The target is a YlxR family protein from Chloroflexota, possibly just one domain of it. The site is a mostly helical surface that mixes nonpolar side chains with charged ones, many of them acidic.

Target sequence: MRGNHVPLRTCVACHTKGAQRDFVRITRRANSEFAAGTSREVGGRGAYLCRQMECFETAIERGSLERSLKGSGTKDSQADLLAWASTEFTSPSGV

The starting design, an 82-residue minibinder: NKHKIIIKKMKKILRKGYKKIAKFVRKILKKKKGSKRRRSLLIIALKYLKRMIKSARSIREARKAGKFLIWLHRLALRIAKQ

Every structure and binding outcome here is calculated, and none is measured.

The binder meets the target with its second and third helices. Its L41, F68 and W71 gather around the target's L82, while its R38, R51 and R78 form salt bridges with the target's E61, D76 and E57, respectively. Each step mutates the incumbent, the best design so far, and is compared with it.

What does K64->I do in the binder's third helix?

Prediction: The variant ranks far lower. Lysine rests against the target's A83, but with isoleucine no reliable bound arrangement emerges. A branched, nonpolar side chain may be a poor substitute for a flexible, charged one here.

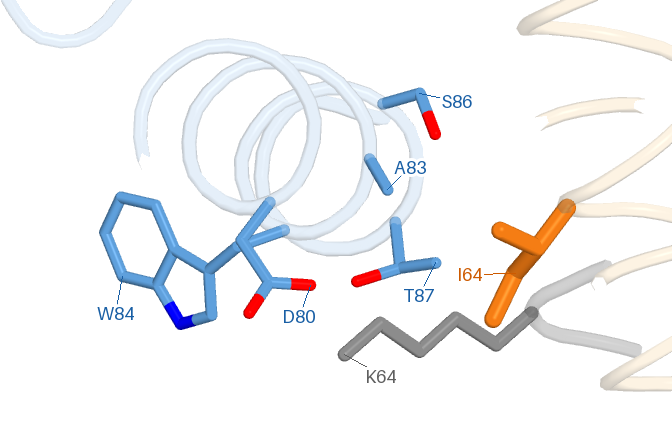
K64->I near the target's D80, A83 and T87, with the old side chain in gray, the new one in orange and target residues in blue. These views use one predicted model apiece and draw its polar contacts as dashes; the text follows the consensus of the predictions, so the two can differ.

How does the aromatic pair I44->F/K64->Y fare?

Prediction: It scores far below the incumbent. The binder's I44 and K64 originally touch the target's K75 and A83, and with rings in their place the docking becomes uncertain. Either mutation could be responsible.

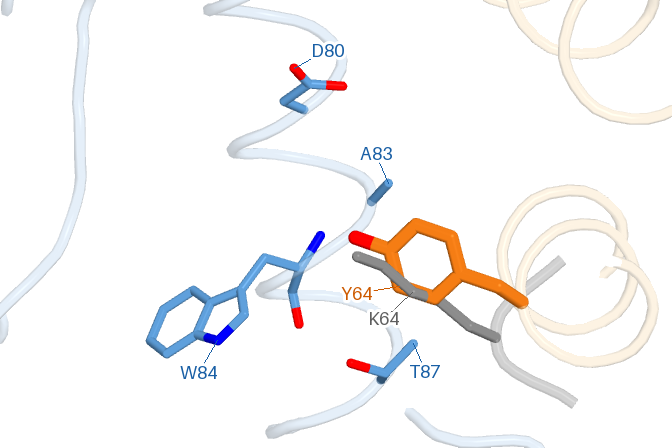
K64->Y beside the target's D80, A83, W84 and T87.

What about the smaller side chain of K64->V?

Prediction: This is expected to be a weaker binder. Valine touches the target's T87 instead of A83. All the replacements tried here remove a positive charge near the target's D80, which may be part of their cost.

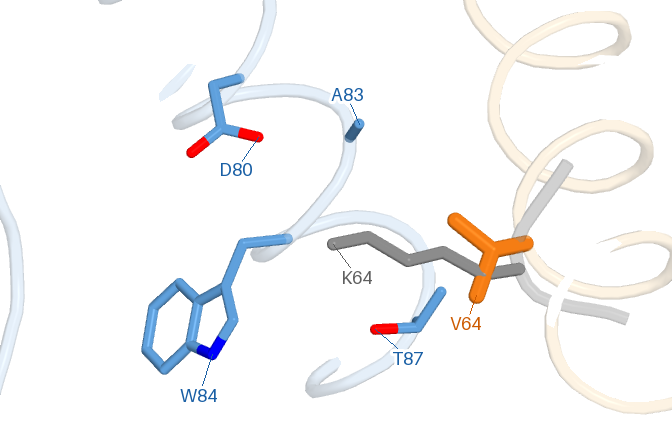
K64->V with the target's D80, A83, W84 and T87.

What happens with R51->W, in the second helix?

Prediction: The ranking is essentially unchanged. Tryptophan gives up the salt bridge to the target's D76 and finds no lasting partner. The binder's L41 and K67 also lose touch with the target's I60 and S86. That bridge appears dispensable, but nothing is gained, so the incumbent stays.

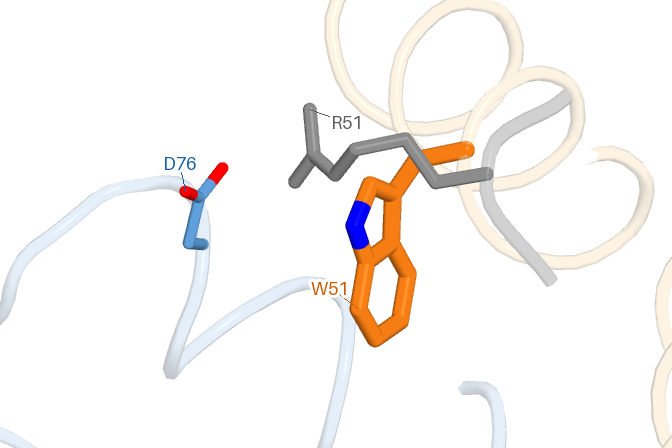
R51->W and the target's D76.

Where does R38->Y leave the design?

Prediction: It ranks lower. Tyrosine still lies against the target's E61, but trades arginine's salt bridge for a hydrogen bond to the backbone of E57. A neutral ring may suit this acidic patch less than a positive side chain does.

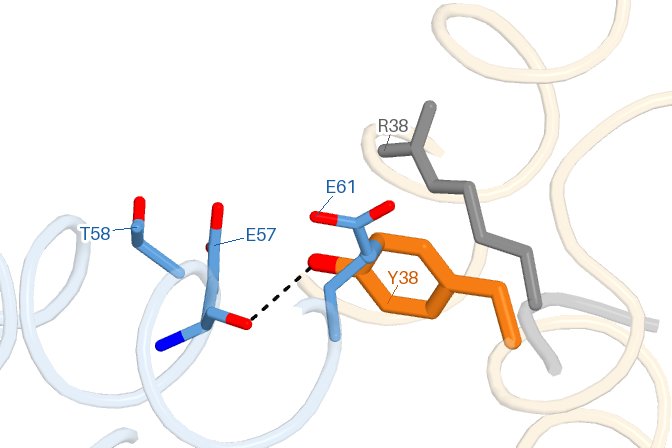
R38->Y among the target's E57, T58 and E61.

What is the effect of R38->L/R51->H?

Prediction: The pair is predicted to destabilize the complex greatly. Leucine stays against the target's E61 with no salt bridge, and histidine loses the link to D76. Since tryptophan is tolerated at binder position 51, suspicion falls on leucine, though neither mutation is tested alone.

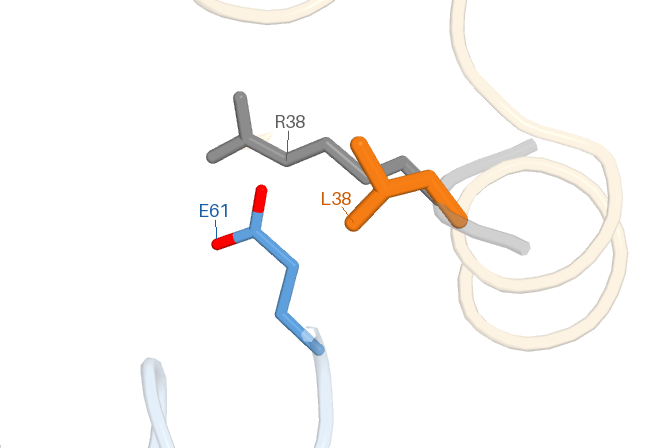
R38->L next to the target's E61.

How do the neighboring mutations R37->F/R38->K play out?

Prediction: Together they score far below the incumbent. Phenylalanine removes a positive charge near the target's like-charged K75, while lysine preserves the charge that faces E61. Both sound reasonable, yet the binder has no dependable placement, and the old contacts do not explain why.

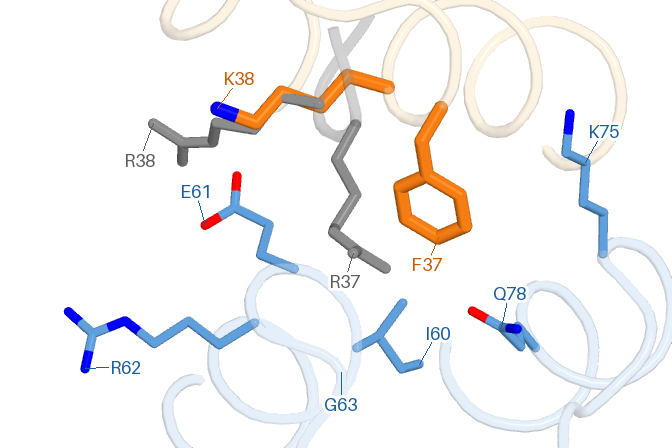
R37->F/R38->K with the target's I60, E61, R62 and K75.

What comes of R38->Q/F68->E, one mutation in each contacting helix?

Prediction: A much weaker binder is expected, with no convincing docked structure. Glutamine cannot form a salt bridge with the target's E61, and glutamate puts a charge where phenylalanine covers the nonpolar L82 and A83. Both could contribute.

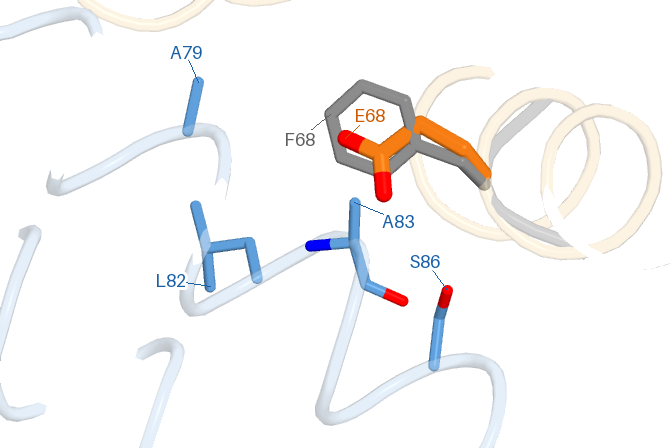
F68->E, overlaid on the earlier design's pose, with the target's A79, L82, A83 and S86.

And R37->K/L41->Q?

Prediction: This variant ranks far lower, and its position on the target is unresolved. Lysine retains the charge at binder position 37, whereas polar glutamine replaces a leucine nestled against the target's I60 and L82. Losing that nonpolar contact is a plausible cause, but it is not isolated.

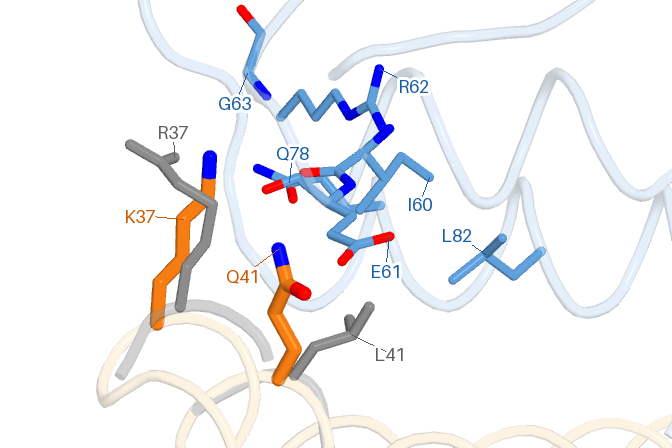
R37->K/L41->Q, overlaid on the earlier design's pose, near the target's I60, E61 and L82.

How does the complex respond to L41->Y/F68->M?

Prediction: It is strongly destabilized in the model, with no trustworthy binding mode. Both original side chains touch the target's L82. One grows and the other loses its ring, potentially upsetting the fit from either side.

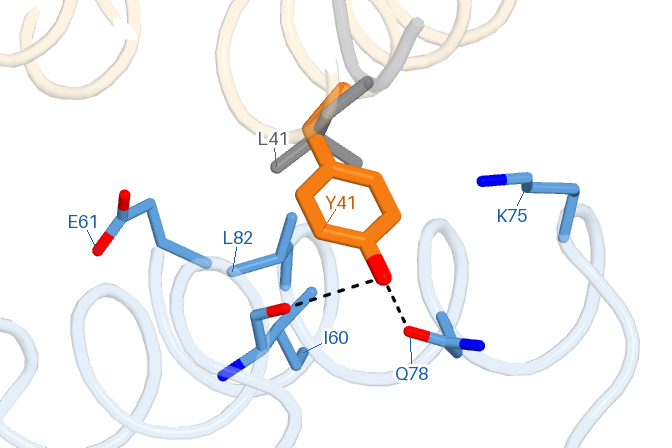
L41->Y beside the target's I60, E61 and L82.

What does the charge reversal R37->E bring?

Prediction: The design scores far below the incumbent. Arginine sits near the target's positive K75, so glutamate might seem a natural partner, but it only grazes that lysine. Perhaps the target's nearby acidic residues matter more than the apparent repulsion.

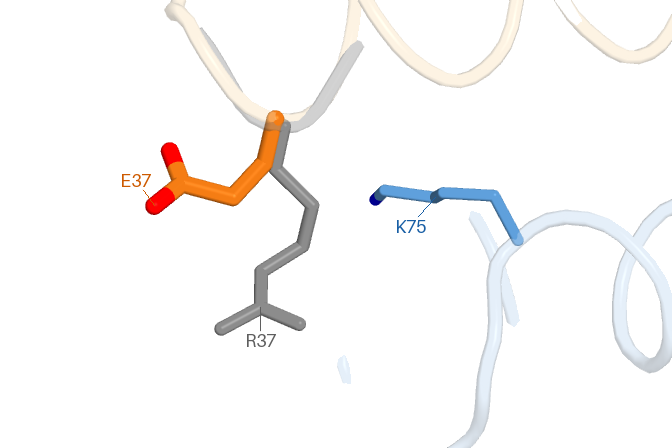
R37->E and the target's K75, with the old binder overlaid on the new pose.

What does F68->M do by itself?

Prediction: It ranks far lower. The packing against the target's L82 and A83 gives way to an uncertain complex, even though methionine is nonpolar, suggesting that the ring's shape and bulk matter. This mutation alone could account for the L41->Y/F68->M result, leaving that tyrosine's effect unknown.

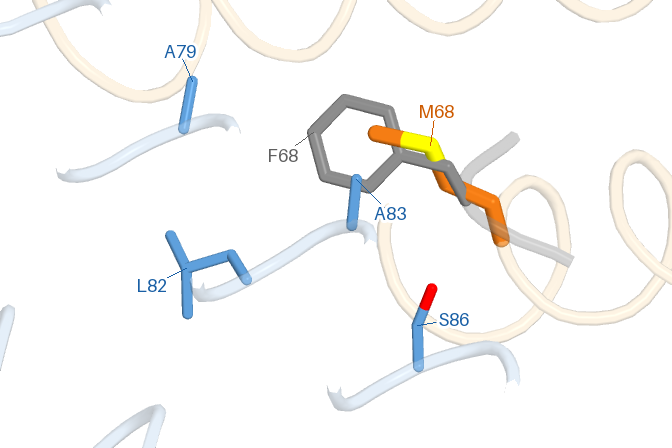
F68->M facing the target's A79, L82, A83 and S86.

And F68->D at the same position?

Prediction: Binding is expected to be much weaker, again without a credible bound structure. Short, charged aspartate is ill suited to covering the target's L82 and A83. Like methionine and glutamate, it lacks the broad, flat face this spot seems to favor.

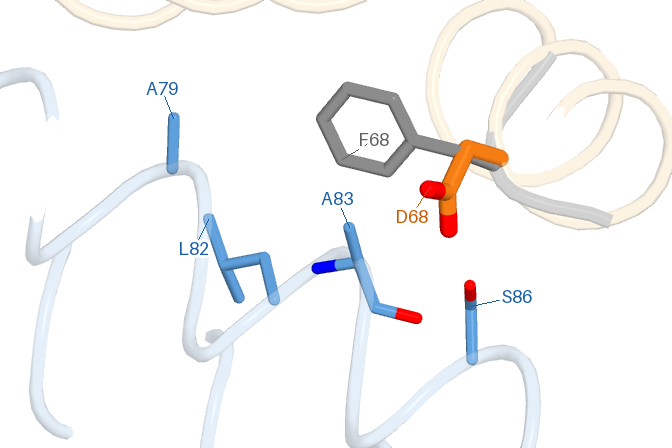
F68->D, overlaid on the earlier design's pose, with the target's A79, L82, A83 and S86.

What follows from L75->Y, in the binder's third helix?

Prediction: The variant ranks far higher and becomes the incumbent. Leucine has no consistent contact with the target, whereas tyrosine lies against E57 and E61 and hydrogen-bonds to E61. Its extra reach and hydroxyl probably turn an idle position into a useful one. Elsewhere, the binder's K64 gains a salt bridge to the target's D80, and its K67 leaves the target's S86.

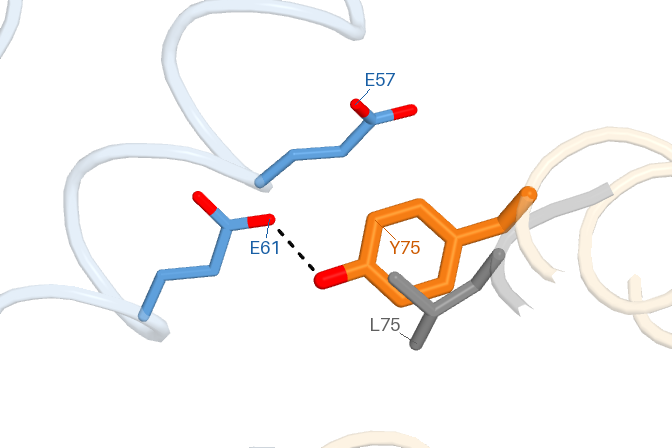
L75->Y with the target's E57 and E61.

With that tyrosine in place, how does R38->K/L41->I fare?

Prediction: It scores above the incumbent, and both mutations are carried forward. Lysine still touches the target's E61, though the salt bridge is gone. Isoleucine keeps leucine's contact with I60 and exchanges L82 for E61. The pair may fit better around that glutamate, but neither can be credited separately. R38->K also appears in a much lower-ranked variant, so its context seems to matter.

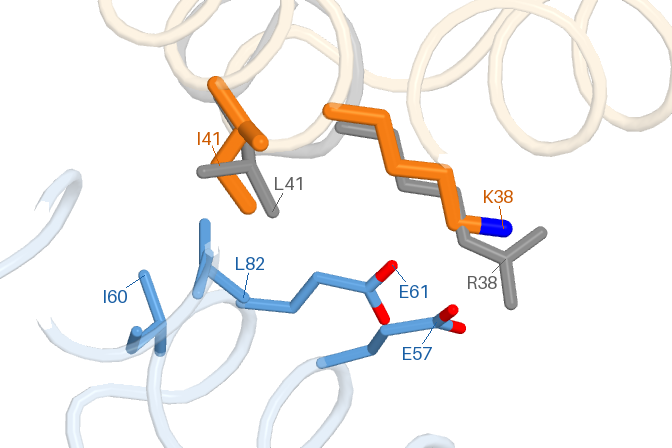
R38->K/L41->I near the target's E57, I60, E61 and L82.

What does Y75->K do in this binder?

Prediction: It is predicted to destabilize the complex, so tyrosine stays. Lysine forms salt bridges with the target's E57 and E61, replacing the ring's packing and hydrogen bond. Exposed charge pairs compete with water and may be worth less than a well-seated ring.

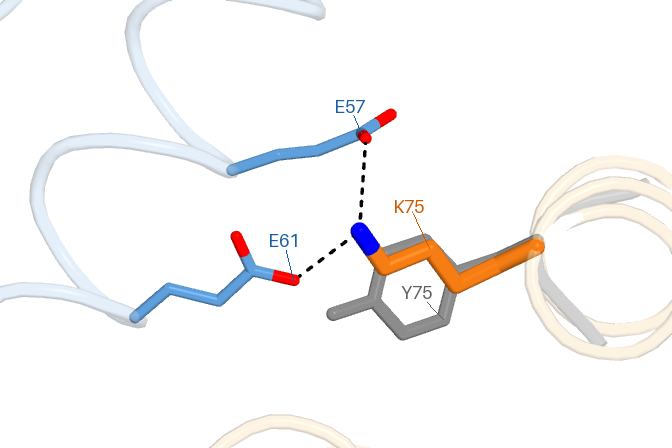
Y75->K beside the target's E57 and E61.

The best design overall carries R38->K/L41->I/L75->Y. It ranks far higher than the start, and its interface is predicted with confidence.

Final sequence: NKHKIIIKKMKKILRKGYKKIAKFVRKILKKKKGSKRKRSILIIALKYLKRMIKSARSIREARKAGKFLIWLHRYALRIAKQ

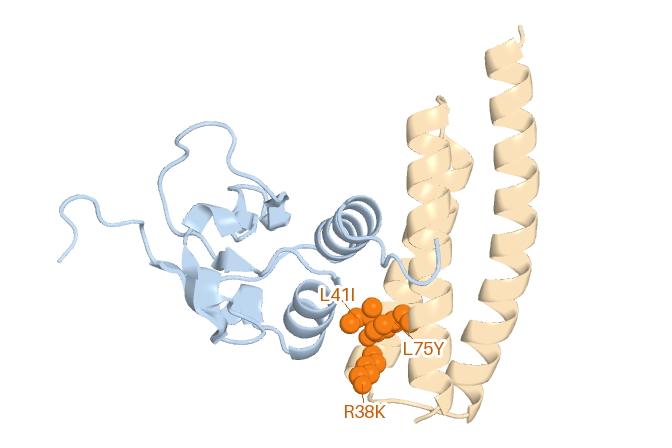
The whole final complex, with the target in pale blue, the binder in pale orange and the mutated side chains as orange spheres.

So what does this target want? The predictions favor a nonpolar center: phenylalanine at binder position 68 over the target's L82 and A83, and an aliphatic side chain at 41 against I60. The binder's W71 and Y48 add packing and hydrogen-bond to the target's E57 and D80, respectively, though neither is varied. The clearest gain is tyrosine at binder position 75, where it both packs and hydrogen-bonds at the target's E57/E61 patch.

Around that center, the predictions favor positive side chains on the binder: R37 and K38 against the target's E61, and K64 by D80. They argue against removing the ring at 68, putting branched nonpolar residues at 64, reversing the charge at 37 or making 38 neutral. Salt bridges alone are a poor guide, since the one from the binder's R51 can go at little computed cost, and those made by lysine at binder position 75 do not make up for the tyrosine.